Side chains at the interface of a minibinder for HlyU

The target is the transcriptional activator HlyU from Hyphomicrobiales.

Target sequence: MGLGKIISGLFGGSGGASGSDAGPGSGISVEHKGFTIRPTPRQADGQWQVVGVISREIDGELREETFIRADKCASADEAVEMTLRKGRQIIDEQGMRLFSK

Starting binder sequence: SKSFRELVKELLEKVAKQYDIYISNGQKEKARQYVISQLQNFLNENKEYAGGYDLYDAVKDAAVFLENKQFEEFEISVSSYLKIL

Every structure here is a computed model, and every effect on binding is predicted from such models rather than measured.

Do the binder mutations V78G and S80V hurt or help binding? Both sit in helix 4, where V78 rests against target L3 and S80 hydrogen-bonds to the backbone of target T66.

Prediction: They hurt greatly. The design has no reliable pose, so its contacts are unknown. Glycine removes a hydrophobic side chain and may loosen the helix, while valine lacks serine's hydroxyl. The starting design remains the running best.

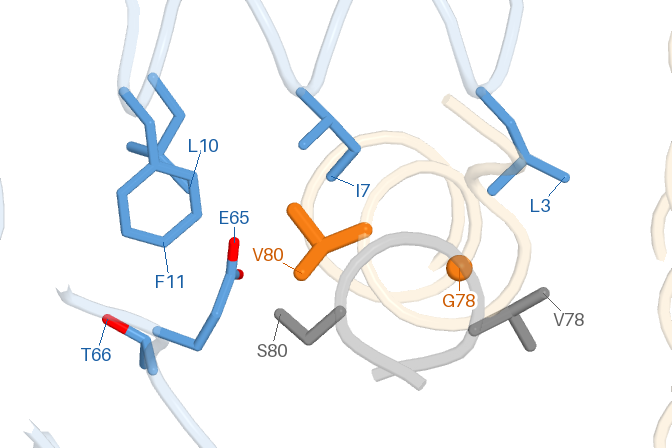
V78G and S80V are laid onto the earlier pose near target L3 and T66, with old side chains gray, new ones orange and target residues blue. The close-ups each come from a single predicted structure, whose polar contacts are dashed; only those that persist from model to model count as bonds in the text.

Do E73P and K83R strengthen binding? In binder helix 4, E73 forms a salt bridge with target R42, hydrogen-bonds to Q49 and touches I68, while binder K83 lies against target E65.

Prediction: Yes, by a large margin. P73 keeps only the I68 contact, and R83 forms a salt bridge with target E65 and reaches L10. The pose also shifts. Arginine's broad charged group may suit E65, and proline may suit the start of a helix, but neither mutation can be credited alone. Both are carried forward.

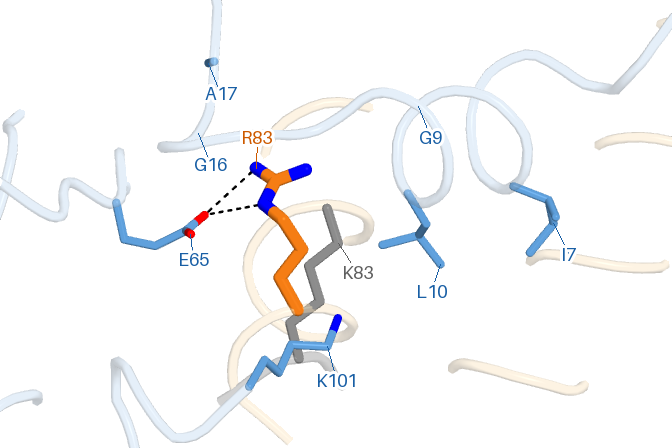
K83R is shown with target I7, L10 and E65.

True or false: relative to the running best, Q70E and S77L would favor binding. Binder Q70, in a loop, only grazes target Q49 and K72, and S77 in helix 4 hardly reaches target I68.

Prediction: True. E70 hydrogen-bonds to Q49 and forms a salt bridge with K72, while L77 stays at the fringe of target I68 and R69. The new charge pair is a plausible cause, though it is not tested alone. Both mutations join the running best.

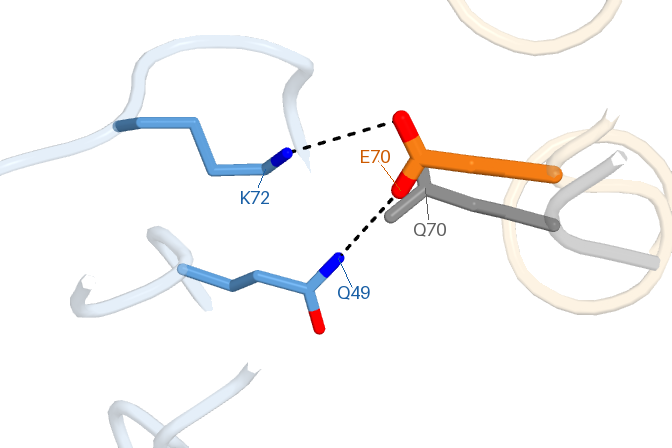
Q70E is shown with target Q49 and K72.

Is a design with V64I and S80Y going to bind worse? Binder V64 in helix 3 touches target A70, and S80 now hydrogen-bonds to target E65 as well as the T66 backbone.

Prediction: Yes, far worse. I64 still touches A70. Y80 spreads across target E65, T66, F67 and I90 but makes neither hydrogen bond, suggesting that extra contact surface is a poor substitute for a small, well-placed hydroxyl.

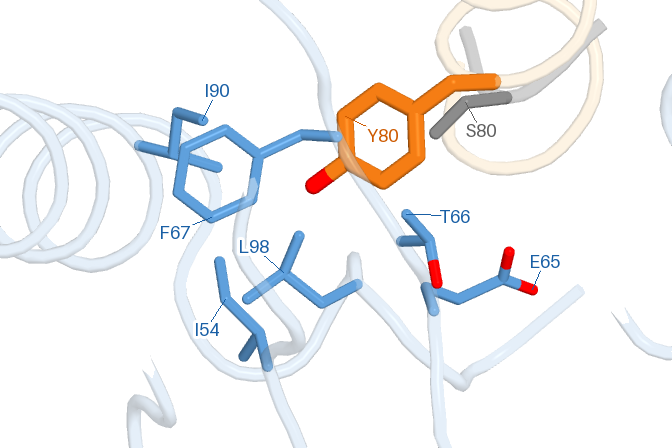
S80Y is shown with target E65, T66, F67 and I90.

Would K9T with L55A hurt or help? Binder K9 in helix 1 lies near the like charge of target K101, and L55 in helix 3 hydrogen-bonds through its backbone to target E93.

Prediction: The pair hurts badly. T9 has no lasting target contact, and A55 keeps the backbone bond. Elsewhere, the salt bridge from binder D61 to target R69 disappears. Leucine may help position helix 3, and losing it could outweigh any relief of charge repulsion.

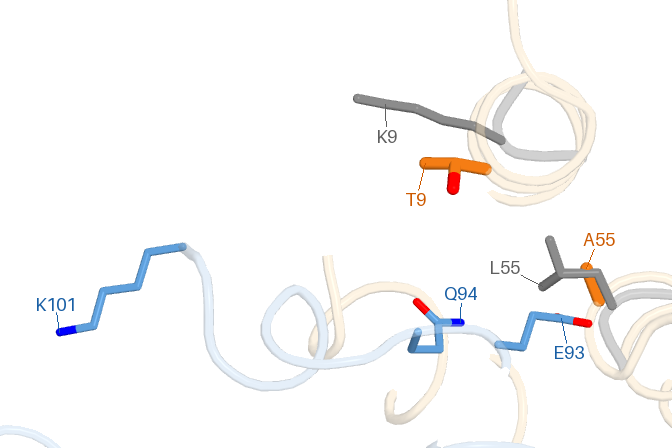
K9T and L55A are shown with target E93, Q94 and K101.

Does binding get stronger with D20G and E75D? Binder D20 in helix 1 hydrogen-bonds to the backbone of target L3 and G4, and E75 in helix 4 leans on target L3 and I6.

Prediction: No, it gets much weaker. Neither new residue stays in contact, the pose shifts, and binder Y19 and V78 lose target L3 too. The shorter side chains probably cannot hold the target's N-terminal helix in place.

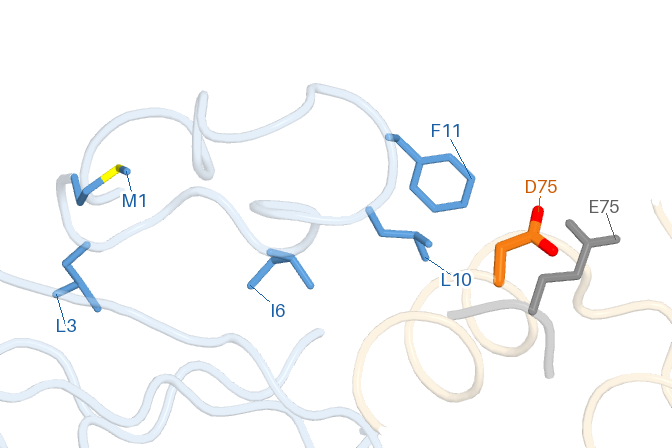
E75D is shown with target L3, I6 and L10.

True or false: R5Y and D54Y would improve on the running best. Binder R5 in helix 1 touches target R97 despite their like charges. D54 in helix 3 forms a salt bridge with target R69 and also contacts I90 and E93.

Prediction: False; they strongly disfavor binding. Y5 touches target Q94, and Y54 covers target Q89, I90 and E93 and hydrogen-bonds to Q94. Two like-charge pairings vanish, but so does the bridge from position 54 to R69, which may matter more.

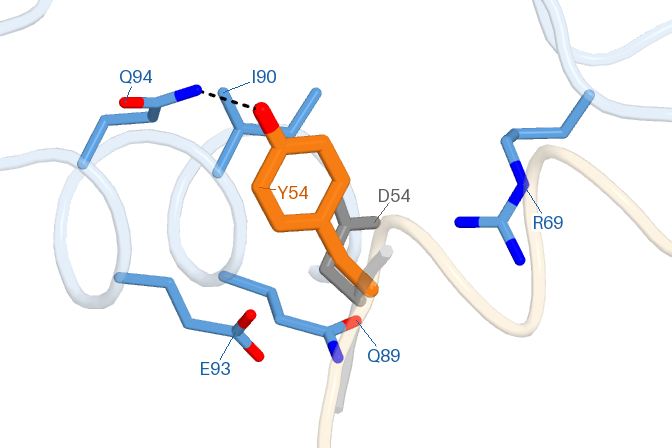
D54Y is shown with target R69, Q89, I90, E93 and Q94.

Will a design with D54E and L55F bind worse? These neighbors in binder helix 3 both hydrogen-bond through their backbones to target E93, and D54 pairs with target R69.

Prediction: Yes, much worse. E54 keeps the salt bridge and its backbone bond, whereas F55 loses its bond and meets target Q94. Preserving charge is evidently not enough here, and the larger side chains may disturb how the helix sits against E93.

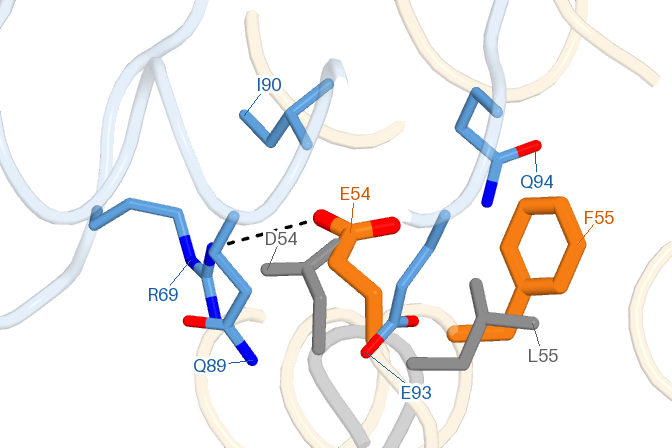
D54E and L55F are shown with target R69, E93 and Q94.

Say whether Y53Q and R83K hurt or help. Binder Y53, in a loop, only brushes target E93, and R83 has its salt bridge with target E65.

Prediction: They hurt greatly. Q53 remains marginal and K83 keeps the bridge, but binder S80 loses both hydrogen bonds and I84 leaves target E65. Arginine may organize this patch better than lysine does, although the loss of tyrosine could also contribute.

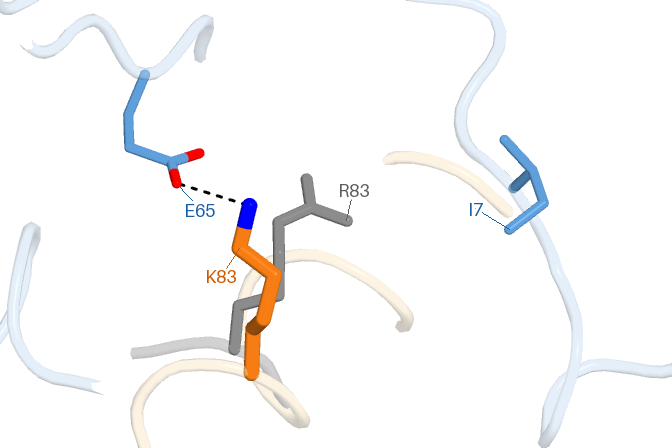
R83K is shown with target I7 and E65.

Do A16V and R83M strengthen binding? Binder A16 in helix 1 sits just within reach of target L3, while R83 pairs with target E65.

Prediction: No, binding gets far weaker. V16 makes no consistent contact, and uncharged M83 only skims target E65, S100 and K101. Binder Y19 and D20 also lose their hold on target L3. Either the missing salt bridge or the disturbance in helix 1 could be responsible.

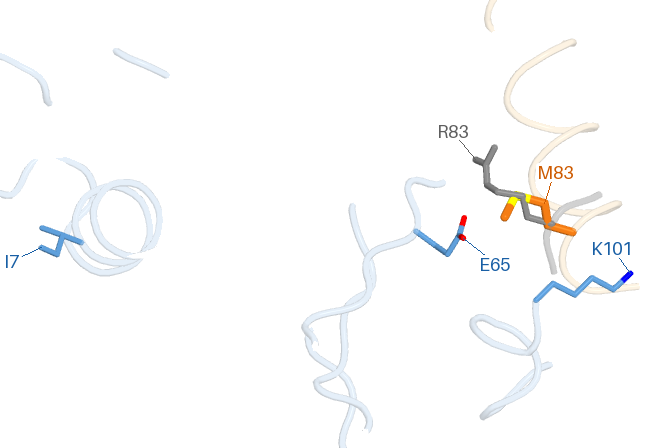
R83M is shown with target I7, E65 and K101.

True or false: L77A and S80Q would favor binding over the running best. In binder helix 4, L77 lightly touches target I68 and R69, and S80 hydrogen-bonds to target E65 and T66.

Prediction: False; they disfavor it. A77 hardly meets I68, and Q80 rests on target F67 without either hydrogen bond. Glutamine is polar but probably too long for serine's role, consistent with the earlier designs carrying valine and tyrosine there.

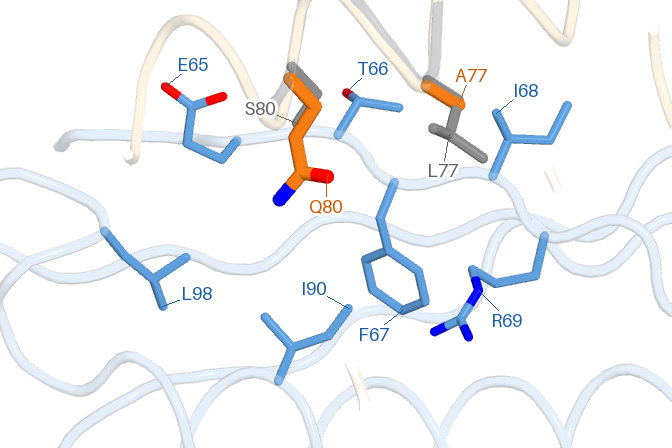
L77A and S80Q are shown with target E65, T66, F67 and I68.

Is the design with V64S and E72Y going to bind worse? Binder V64 sits against target A70, and E72 in helix 4 forms a salt bridge with target R42.

Prediction: Yes, worse. S64 scarcely reaches A70. Y72 gives up R42 to touch target I6 and hydrogen-bond to the backbone of I6 and L10. These contacts apparently do not repay the lost charge pair and the thinner hydrophobic contact.

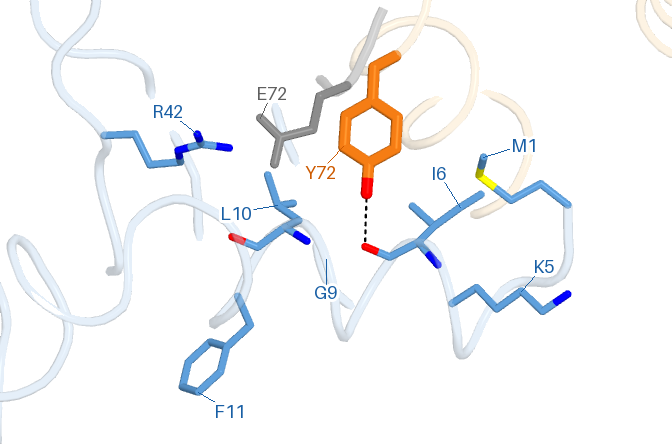
E72Y is shown with target I6, L10 and R42.

Do E75R and L77V hurt or help? In binder helix 4, E75 lies against target L3 and I6, and L77 is at the edge of target I68 and R69.

Prediction: They hurt severely. V77 remains peripheral, but R75 now hydrogen-bonds to the backbone of target F11 and touches G13. The pose shifts, and binder helix 1 finds different partners. As with the E75D design, this suggests that glutamate helps keep the target's N-terminal helix in a favorable position.

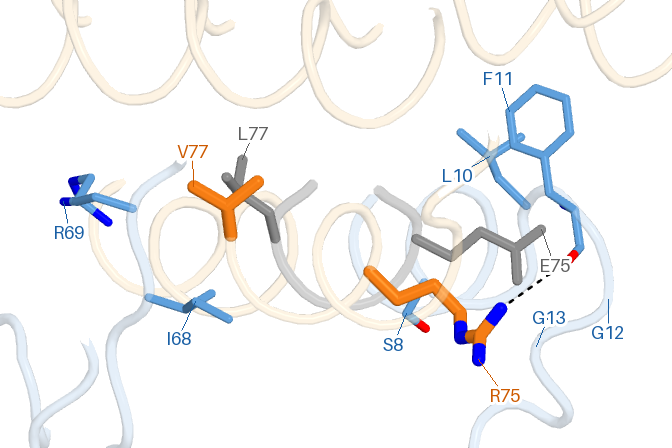
E75R and L77V are shown near target F11, G13, I68 and R69, with the old binder laid onto the new pose.

Does pairing I23A with R83M strengthen binding? Binder I23 in helix 1 grazes target M1 and G2, and R83 supplies a positive partner for target E65.

Prediction: No, it weakens binding greatly. A23 has no regular contact, and M83 only brushes target M1 and K101. Both designs with M83 lose its predecessor's salt bridge and fare much worse, which points toward that charge, although each also carries a second mutation.

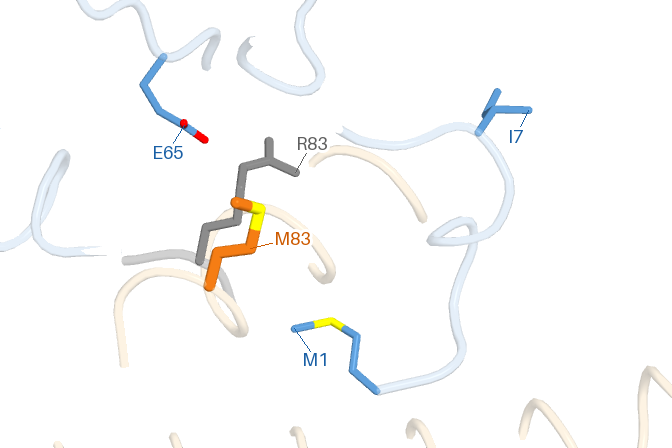
R83M is shown with target M1, I7 and E65.

True or false: relative to the running best, P73I and I84Y would favor binding. Near opposite ends of binder helix 4, P73 touches target I68 and I84 nestles among target E65, Q94 and L98.

Prediction: False; they disfavor it by a wide margin. I73 retains I68, and Y84 retains Q94 and L98 but loses E65. Binder E70 also loses its hydrogen bond to target Q49. The aromatic ring may fit poorly, or removing proline may alter the neighboring loop.

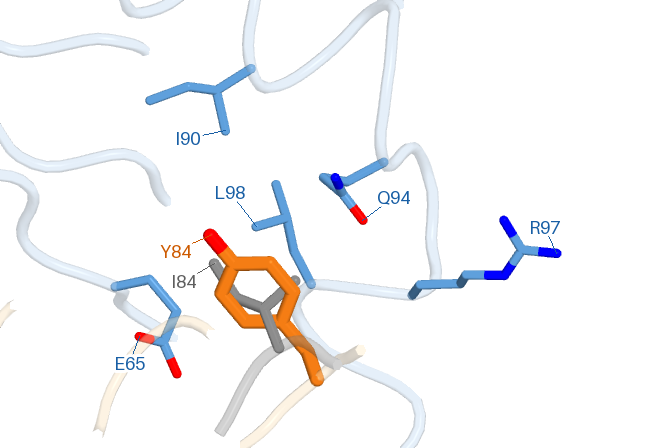
I84Y is shown with target E65, Q94 and L98.

Will D61E and E72V make the design bind worse? Binder D61 in helix 3 forms a salt bridge with target R69 and hydrogen-bonds to the A70 backbone, while binder E72 pairs with target R42.

Prediction: Yes, far worse. No dependable pose emerges, so there are no new contacts to interpret. Valine cannot form a salt bridge, and the extra length of glutamate might spoil the geometry at A70.

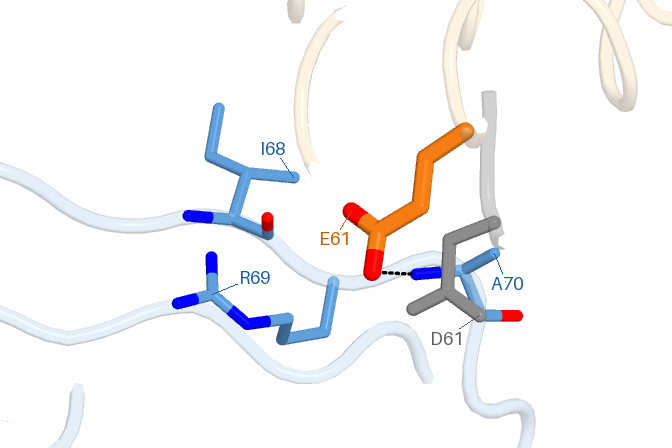
D61E is shown with target I68, R69 and A70.

Would S37K and G52K hurt or help? Binder S37 in helix 2 has no persistent target contact, and G52, in a loop, only skims target E93.

Prediction: They help. K37 still has no persistent contact and K52 still only skims E93, though neighboring binder Y53 now settles against it. The contacts do not clearly explain the gain; positive charge near acidic E93 is one possibility. Both mutations are carried forward.

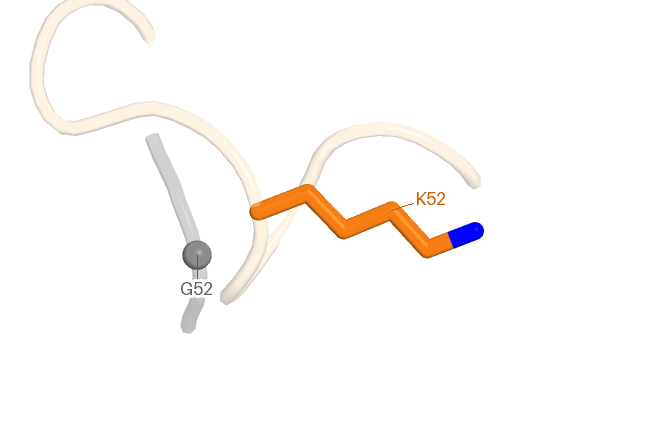
G52K is shown with no target residue close enough to be drawn.

Do E70W and S79Y strengthen binding? Binder E70 hydrogen-bonds to target Q49 and pairs with K72, while binder S79 in helix 4 lightly touches target L3, I6 and I7.

Prediction: No, binding gets weaker. W70 lies against target D45, Q49 and K72 without either polar interaction, Y79 finds no stable partner, and the pose shifts. The site beside K72 seems to prefer a complementary charge to a large ring.

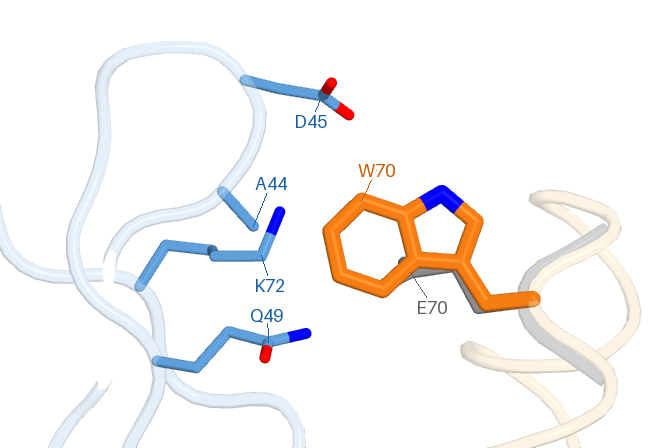
E70W is shown with target A44, D45, Q49 and K72.

The best design overall carries S37K, G52K, Q70E, E73P, S77L and K83R. It is predicted to bind far better than the start, and its interface is modelled with confidence.

Final binder sequence: SKSFRELVKELLEKVAKQYDIYISNGQKEKARQYVIKQLQNFLNENKEYAGKYDLYDAVKDAAVFLENKEFEPFEILVSSYLRIL

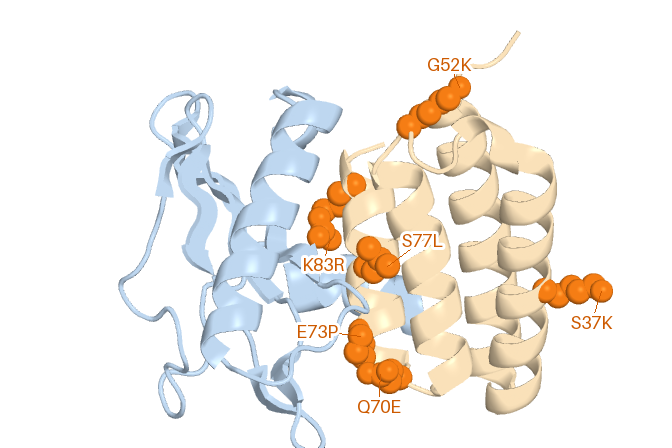
The whole final complex is shown with the target pale blue, the binder pale orange and the side chains that differ from the start as orange spheres.

What, then, does this target want from a binder? Because the mutations come in pairs, the preference at any one position is an inference. The predictions favor matched charges: binder D54 against target R69, E70 against target K72, E72 against target R42, and R83, in preference to lysine or methionine, against target E65. They also favor short hydrogen-bonding side chains, with binder D20 at the backbone of target L3 and G4, D61 at the backbone of target A70, and S80 beside target E65.

Around these polar contacts, the favored design packs binder Y19, E75 and V78 against target L3. Binder V64, F65, P73 and I76 cover the target's stretch from I68 to A70, binder I84 meets target Q94 and L98, and the backbone of binder D54 and L55 holds target E93. Lysines at binder positions 37 and 52 are favored together, for uncertain reasons.

The predictions argue against trading a salt bridge or hydrogen bond for aromatic bulk at binder positions 54, 70, 72 and 80, and against trimming the side chains that hold target L3. Even mutations that preserve charge, such as D54E, D61E, E75D and R83K, appear only in designs expected to bind much worse, so length and shape deserve as much attention as charge.